# Side-chain changes in a minibinder for RUFY3

The target was the RUN domain of human RUFY3.

Target sequence: DSDYAPLQQFFVVMEHCLKHGLKAKKTFLGQNKSFWGPLELVEKLVPEAAEITASVKDLPGLKTPVGRGRAWLRLALMQKKLSEYMKALINKKELLSEFYEPNALMMEEEGAIIAGLLVGLNVIDANFCMKGE

Starting binder sequence: GEYLLNVDFAALSPEERQEIIAEIAGLSAGELSDVLDRLERKSPEDAKRVIRDLIRFRIGAIIAEDGRRRHHQ

Computed backbone of the complex, before any changes:
């Protein structure tokens, strides 16, 4: 039942991984620099991701893109799919180029390295580890 | 924290890098987020290296803590 500070900080760093090099374009809603945009697209690459994307869109109280992105990452980790979903994104550079500058982390070798490292999290009990968050 | 923004991460020895990453990993979530935002503005390339190293660090810590909890302490 103790707080998992490493898990909380992991998610902060993952947010920055996804934010790195996002284009500064504004949308009609002013939602530039939000990492939710790329995450929302994963369902187009891996249809199974539609379940978590729909879940975070349906949650009351998750009105902001940042809140949805945070919930999405946690659900993906709990399902042991985070690495798979990140790999799917980095393998579609044409799609990512709509969101990212060419030197963004997600566009370069660092993204592939991180996606591979995420496989290590498939061995943990994420439900237990997220208690106290 | 402020000195972290002046570090040339590409020039660090492996030992210096480990020390710096451990220091950054010890920050609160809010401090961590602020440092990473400011580092990206200063040097997008340094930010990429730091983010990668922090991910590796955090994953190792999570796995170790998960293993400890499974031993029914």
């Amino acid at each position: 039942d103790s707080d998992y500070a490493p898990l909380q900080q992991f998610f902060v760093v993952m947010e920055h991984c996804l934010k790195h090099g996002l284009k500064a374009k504004k949308t009609f809603l002013g939602q530039n620099k939000s990492f939710w945009g790329p995450l929302e697209l994963v369902e187009k690459l891996v249809p199974e991701a539609a379940e978590i994307t729909a879940s975070v869109k349906d949650l009351p109280g998750l009105k902001t893109p940042v809140g949805r992105g945070r919930a999405w990452l946690r659900l993906a980790l709990m399902q042991k799919k985070l690495s798979e979903y990140m790999k799917a994104l980095i393998n579609k550079k044409e799609l990512l180029s709509e969101f990212y500058e060419p030197n963004a982390l997600m566009m370069e070798e660092e993204g592939a390295i991180i996606a591979g490292l995420l496989v290590g999290l498939n061995v943990i009990d994420a439900n237990f580890c997220m208690k106290g968050e | 924290g402020e000195y972290l923004l002046n570090v040339d991460f590409a020039a660090l020895s492996p030992e210096e890098r480990q020390e710096i990453i451990a220091e950054i990993a010890g920050l609160s979530a809010g401090e961590l987020s602020d440092v990473l935002d400011r580092l990206e503005r200063k040097s997008p390339e340094d930010a990429k290296r730091v983010i990668r190293d922090l991910i590796r660090f955090r994953i190792g810590a999570i796995i170790a803590e998960d293993g400890r909890r499974r031993h029914h302490q």

All structures and outcomes here were predicted by computation, not tested experimentally.

## Round 1: Leu32Arg, Asp37Gln, Glu40Thr, Arg56Ser

Once these changes were in the sequence, predicted affinity was essentially unchanged. Arg32 traded packing on the target's Gln9 and Val12 for a hydrogen bond to Gln9, while Gln37 gave up a salt bridge to target Lys19. The starting binder remained the template, the best design so far and the basis for the next round.

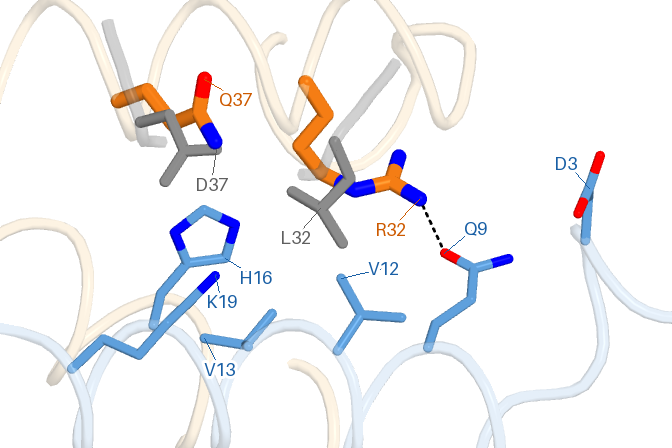
Leu32Arg and Asp37Gln near target Gln9, Val12, His16 and Lys19, with old side chains gray, new ones orange and target residues blue. Dashes in these pictures mark polar contacts in a single prediction; a bond that most other predictions lack is treated as absent in the text.

## Round 2: Ala25Leu, Lys48Leu, Leu54Val

Modelled binding after these changes was far weaker, and the template stayed. The binder's Lys48 had formed a salt bridge with target Glu108 and a hydrogen bond to the backbone of target Asn103. Leucine kept some packing but could make neither bond, a plausible cost, although the other changes may have contributed.

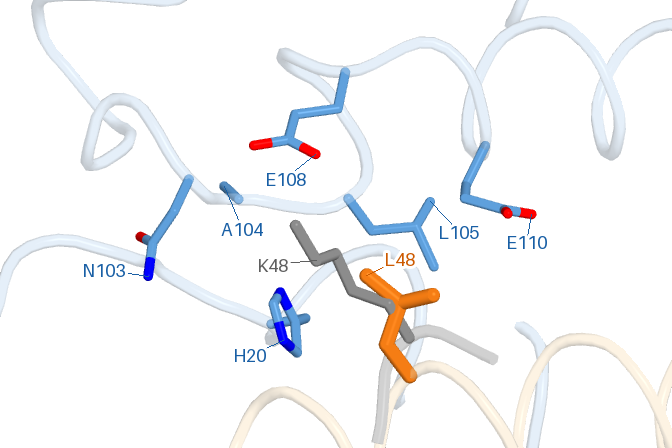
Lys48Leu near target Asn103, Leu105, Glu108 and Glu110.

## Round 3: Glu40Tyr, Arg49Leu, Ile51Phe

This variant was expected to bind more tightly than the template, and replaced it. Phe51 kept isoleucine's contacts with target His16, Cys17 and Leu105, and reached His20 instead of Val13. Tyr40 preserved glutamate's contacts, and Leu49 only grazed target Glu110. No single change could be credited.

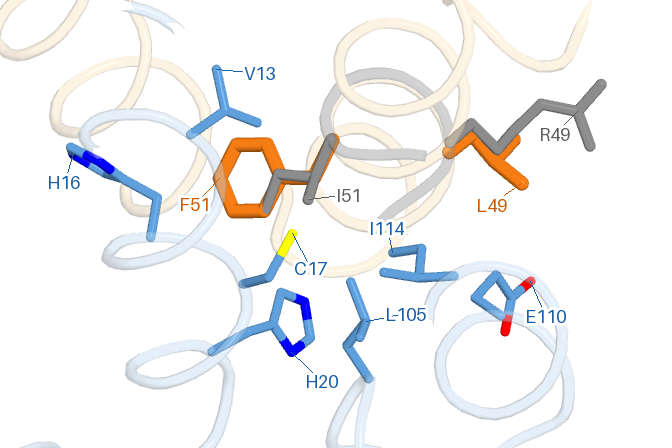
Ile51Phe and Arg49Leu near target His16, His20, Leu105 and Glu110.

## Round 4: Ala25Asn, Ile63Ser, Asp66Phe, Arg70Phe

With these changes, computed affinity fell, so they were dropped. Phe66 packed broadly, including on target Tyr4 and Phe128, and Ser63 bonded to the backbone of target Gly120. However, the hydrogen bonds from binder Asp66 and Arg70 to the target backbone at Asp125 and Val123 disappeared, perhaps outweighing those gains.

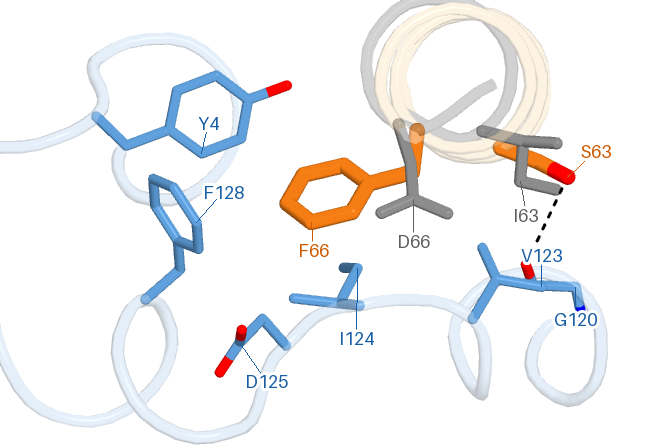
Asp66Phe and Ile63Ser near target Gly120, Ile124, Asp125 and Phe128.

## Round 5: Gly26Ser, Arg58Leu

Predicted binding after this pair was better than the template's, and both changes were carried forward. Leu58 lost arginine's hydrogen bond to target Gln9 but still lay against Pro6, Gln9 and Phe10. This largely nonpolar target patch may prefer an uncharged partner, though Ser26 also added a faint contact with Gln9.

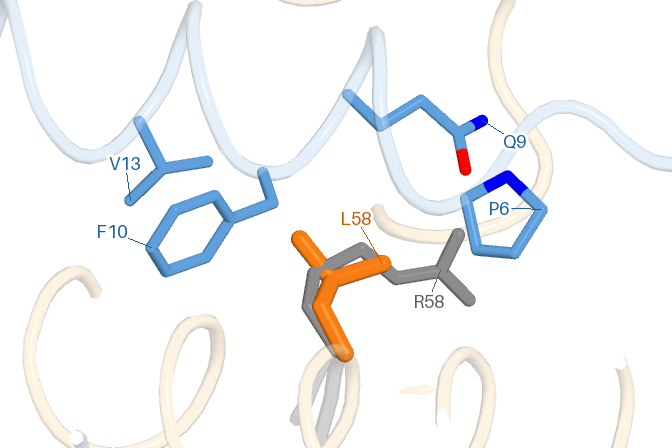
Arg58Leu near target Pro6, Gln9 and Phe10.

## Round 6: Val35Ile, Arg56Ala

Once both changes were in place, modelled affinity was about the same, and the template stood. Binder position 35 had no lasting target contact with either side chain. Ala56 surrendered most of arginine's packing on target Leu117, suggesting that this contact mattered little.

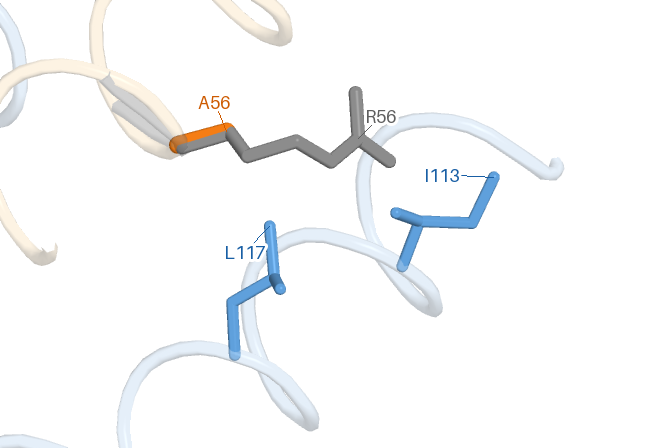
Arg56Ala near target Ile113 and Leu117.

## Round 7: Tyr40Glu, Arg56Ala

Binding after these changes was predicted to be much the same, and neither was adopted. Glu40 still rested on target His20 but lacked tyrosine's hydrogen bond to the Gly21 backbone. The binder apparently did not need an aromatic ring here.

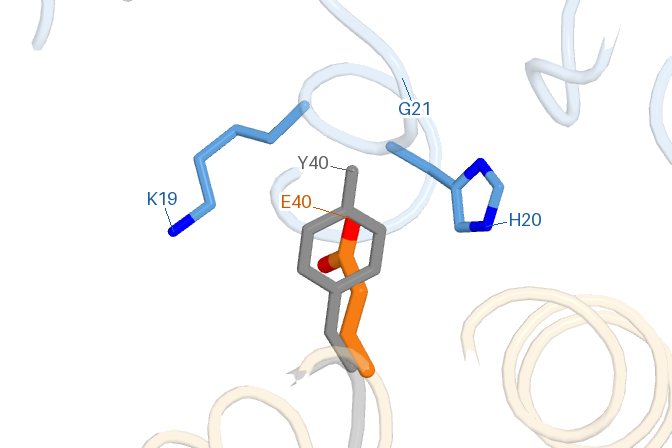
Tyr40Glu near target Lys19, His20 and Gly21.

## Round 8: Ser33Asp, Phe51Glu

This variant was expected to bind about as tightly as the template, which was retained. Asp33 hydrogen-bonded to target His16. Glu51 lost the ring's contacts with target His20 and Leu105 but lay along Val13, His16 and Cys17, so even a charged side chain seemed tolerable.

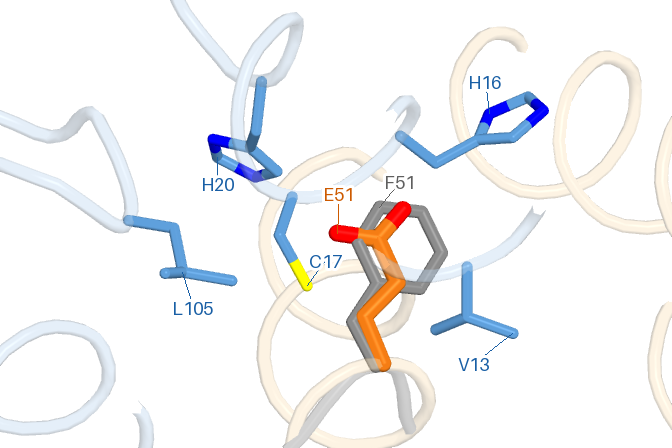
Phe51Glu near target Val13, His16, Cys17 and His20.

## Round 9: Lys48Tyr, Arg69Leu, Arg70Asn

With these changes, predicted affinity fell slightly, and they were set aside. Tyr48 packed against target His20, Leu105, Glu108 and Glu110, but without lysine's salt bridge or hydrogen bond. Asn70 lost arginine's bond to the backbone of target Val123. Either polar loss could have explained the dip.

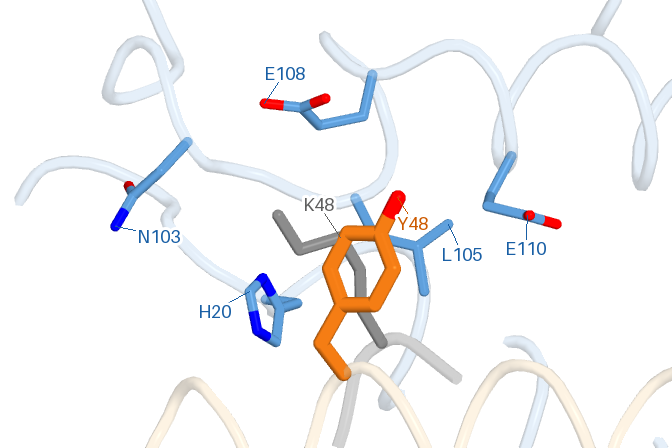
Lys48Tyr near target His20, Asn103, Glu108 and Glu110.

## Round 10: Lys48Leu, Ile55Tyr, Arg56Phe, Glu65Phe

Computed binding after these changes was far worse than that of the template, which stayed. Leu48 again lacked the polar links to target Asn103 and Glu108. Tyr55 put a larger, more polar group among target Phe10, Val13, Met14 and Ile114, possibly crowding them despite a new hydrogen bond to the Met14 backbone. The individual effects could not be separated.

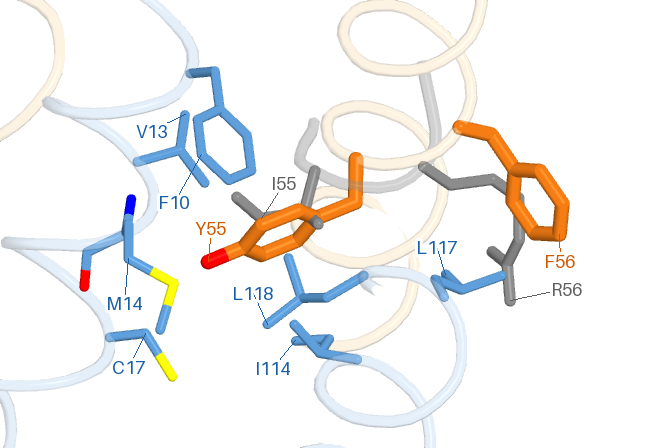
Ile55Tyr and Arg56Phe near target Phe10, Met14, Ile114 and Leu117.

## Round 11: Ala25Ser, Leu49Gln, Ile59Lys

Once these changes were in the sequence, expected affinity was lower, and they were discarded. Binder Ile59 had nestled among target Phe10, Leu117, Leu118 and Leu121, whereas lysine reached only Leu117 and Gly120. Burying a charge is costly, so this hydrophobic patch probably suited lysine poorly. Gln49 also lost leucine's contact with target Glu110.

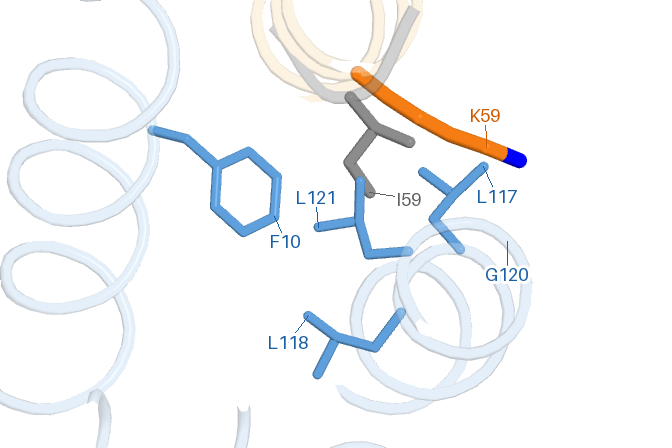
Ile59Lys near target Phe10, Leu117, Leu118 and Leu121.

## Round 12: Tyr40Asp, Leu49Glu, Ile55Ala, Asp66Glu

Modelled binding after these changes was about the same, leaving the template in place. Ala55 kept contact with target Ile114 but lost Phe10, Val13 and Met14, while binder Leu58 picked up Val13. Glu66 packed on target Val123 and Ile124. The contacts did not explain why so much lost packing cost so little.

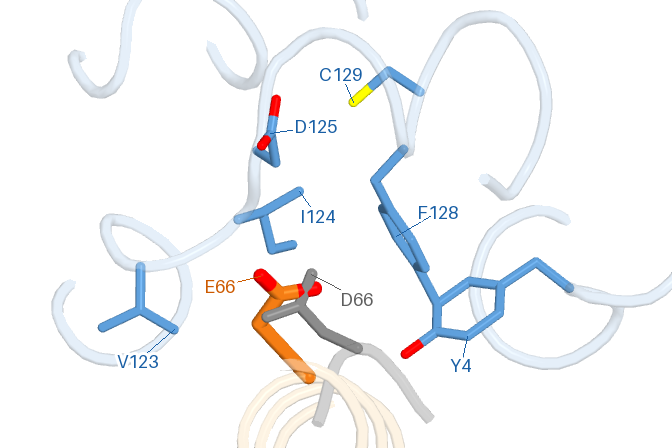
Asp66Glu near target Val123, Ile124 and Asp125.

## Round 13: Lys48Arg, Leu49Lys, Phe51Gln, Arg69Val

One would have expected this variant to bind roughly as tightly as the template, which was kept. Arg48 preserved the bond to the backbone of target Asn103 and formed a salt bridge with Glu110 instead of Glu108, suggesting that either positive residue could serve. Gln51 bonded to the backbone of target His16, and Val69 still touched target Phe128.

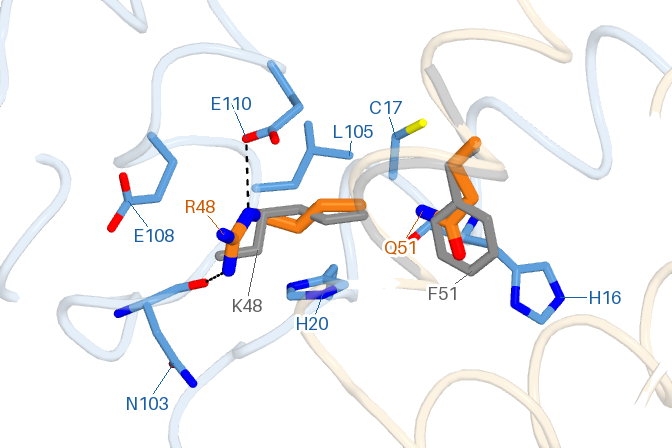
Lys48Arg and Phe51Gln near target His16, Asn103, Glu108 and Glu110.

## Round 14: Phe51Ile, Asp66Glu

With this pair, computed affinity stayed about where it was, and the template held. Ile51 returned to target Val13 in place of His20. Glu66 kept the bond to the backbone of target Asp125 and also reached Phe128 and Cys129. Each residue introduced in round 3 had now been replaced without evident cost, leaving that gain unexplained.

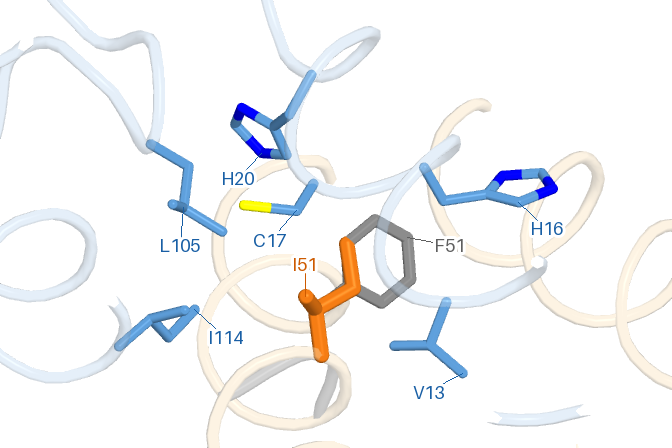
Phe51Ile near target Val13, His16, His20 and Leu105.

## Round 15: Ser33Asp, Phe51Tyr, Arg56Ala

Predicted binding after these changes was on par with the template's, so they were not taken up. Tyr51 met the same target residues as phenylalanine, and its hydroxyl added no hydrogen bond across the interface. Asp33 contacted target Val12 and His16 without apparent benefit.

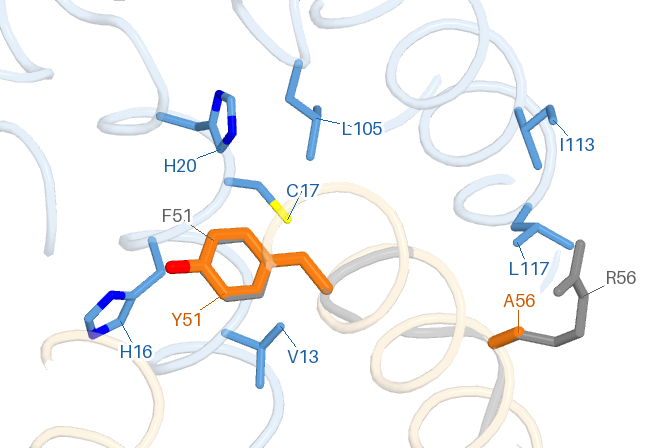
Phe51Tyr and Arg56Ala near target His16, His20, Leu105 and Leu117.

## Round 16: Leu32Tyr, Ala47Leu, Glu65Lys

Once these changes were made, modelled affinity was far lower, and the template stayed. Tyr32 added contact with target Val13, Leu47 lost alanine's slight contact with target His20, and Lys65 reached target Asp3 and Tyr4. Meanwhile, binder Leu36 left Val13, and binder Tyr40 lost its bond to target Gly21. Added bulk may have disturbed the fit, but the contacts identified no clear cause.

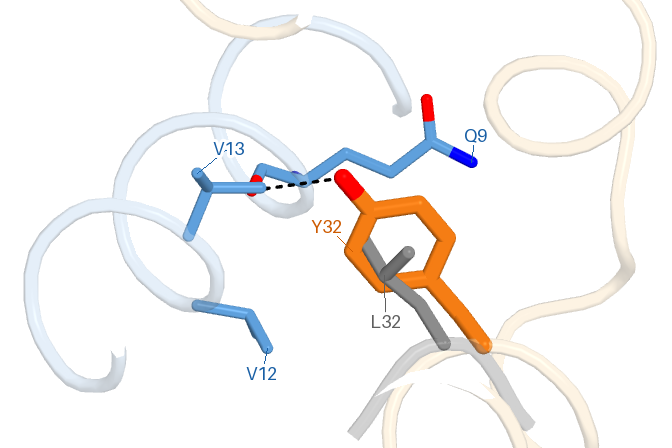
Leu32Tyr near target Gln9, Val12 and Val13.

## Round 17: Phe9Tyr, Ile24Leu, Arg56Ala, Ile59Val

Binding after these changes was predicted to be slightly stronger, and the variant became the template. The smaller, still hydrophobic Val59 retained target Phe10 and Leu121 but lost Leu117 and Leu118. Binder Tyr9 made no stable target contact, while Leu24 and Ala56 only brushed the target. These contacts did not account for the small gain.

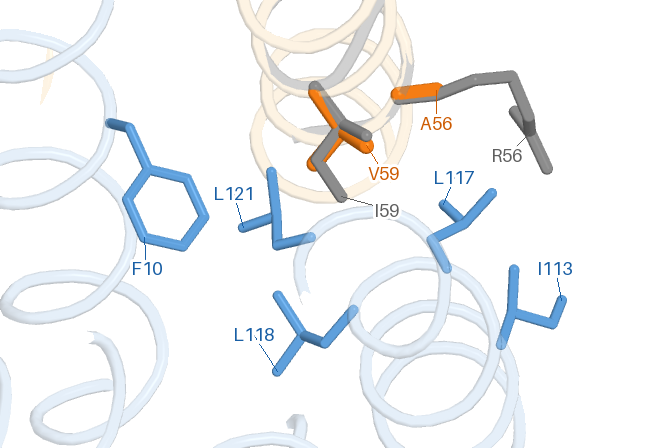
Ile59Val and Arg56Ala near target Phe10, Leu117 and Leu121.

## The final design

The best design combined the changes of rounds 3, 5 and 17. It had a confidently modelled interface and was predicted to bind far better than the start.

Final sequence: GEYLLNVDYAALSPEERQEIIAELASLSAGELSDVLDRLYRKSPEDAKLVFRDLIAFLVGAIIAEDGRRRHHQ

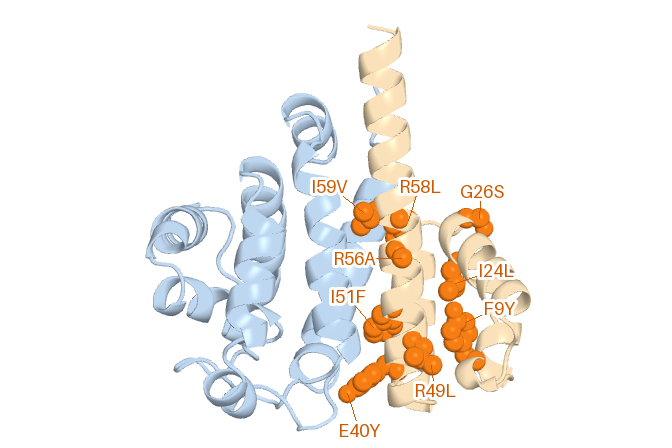
The final complex, with the target pale blue, the binder pale orange and side chains that differ from the start as orange spheres.

## What this target wanted from a binder

The predictions favored a hydrophobic face on the binder's fourth helix, with Ile55, Leu58, Val59 and Ile62 gathered around target Phe10. On the third helix, Leu32 and Leu36 covered target Val12 and Val13. Leucine appeared to suit binder position 58, and valine or isoleucine position 59.

They also favored lysine or arginine at binder position 48, beside target Glu108 and Glu110. At the other end, the better designs kept an acidic residue at 66 and arginine at 70, near target Val123 to Asp125. Binder positions 40, 49 and 51 accepted varied chemistry, and 55 and 56 tolerated alanine.

The predictions argued against leucine at binder position 48, lysine at 59 and phenylalanines at 66 and 70, and suggested caution with added bulk at 32, 47 or 55 and with replacing Glu65. Because every round combined changes, each of these preferences remained an inference.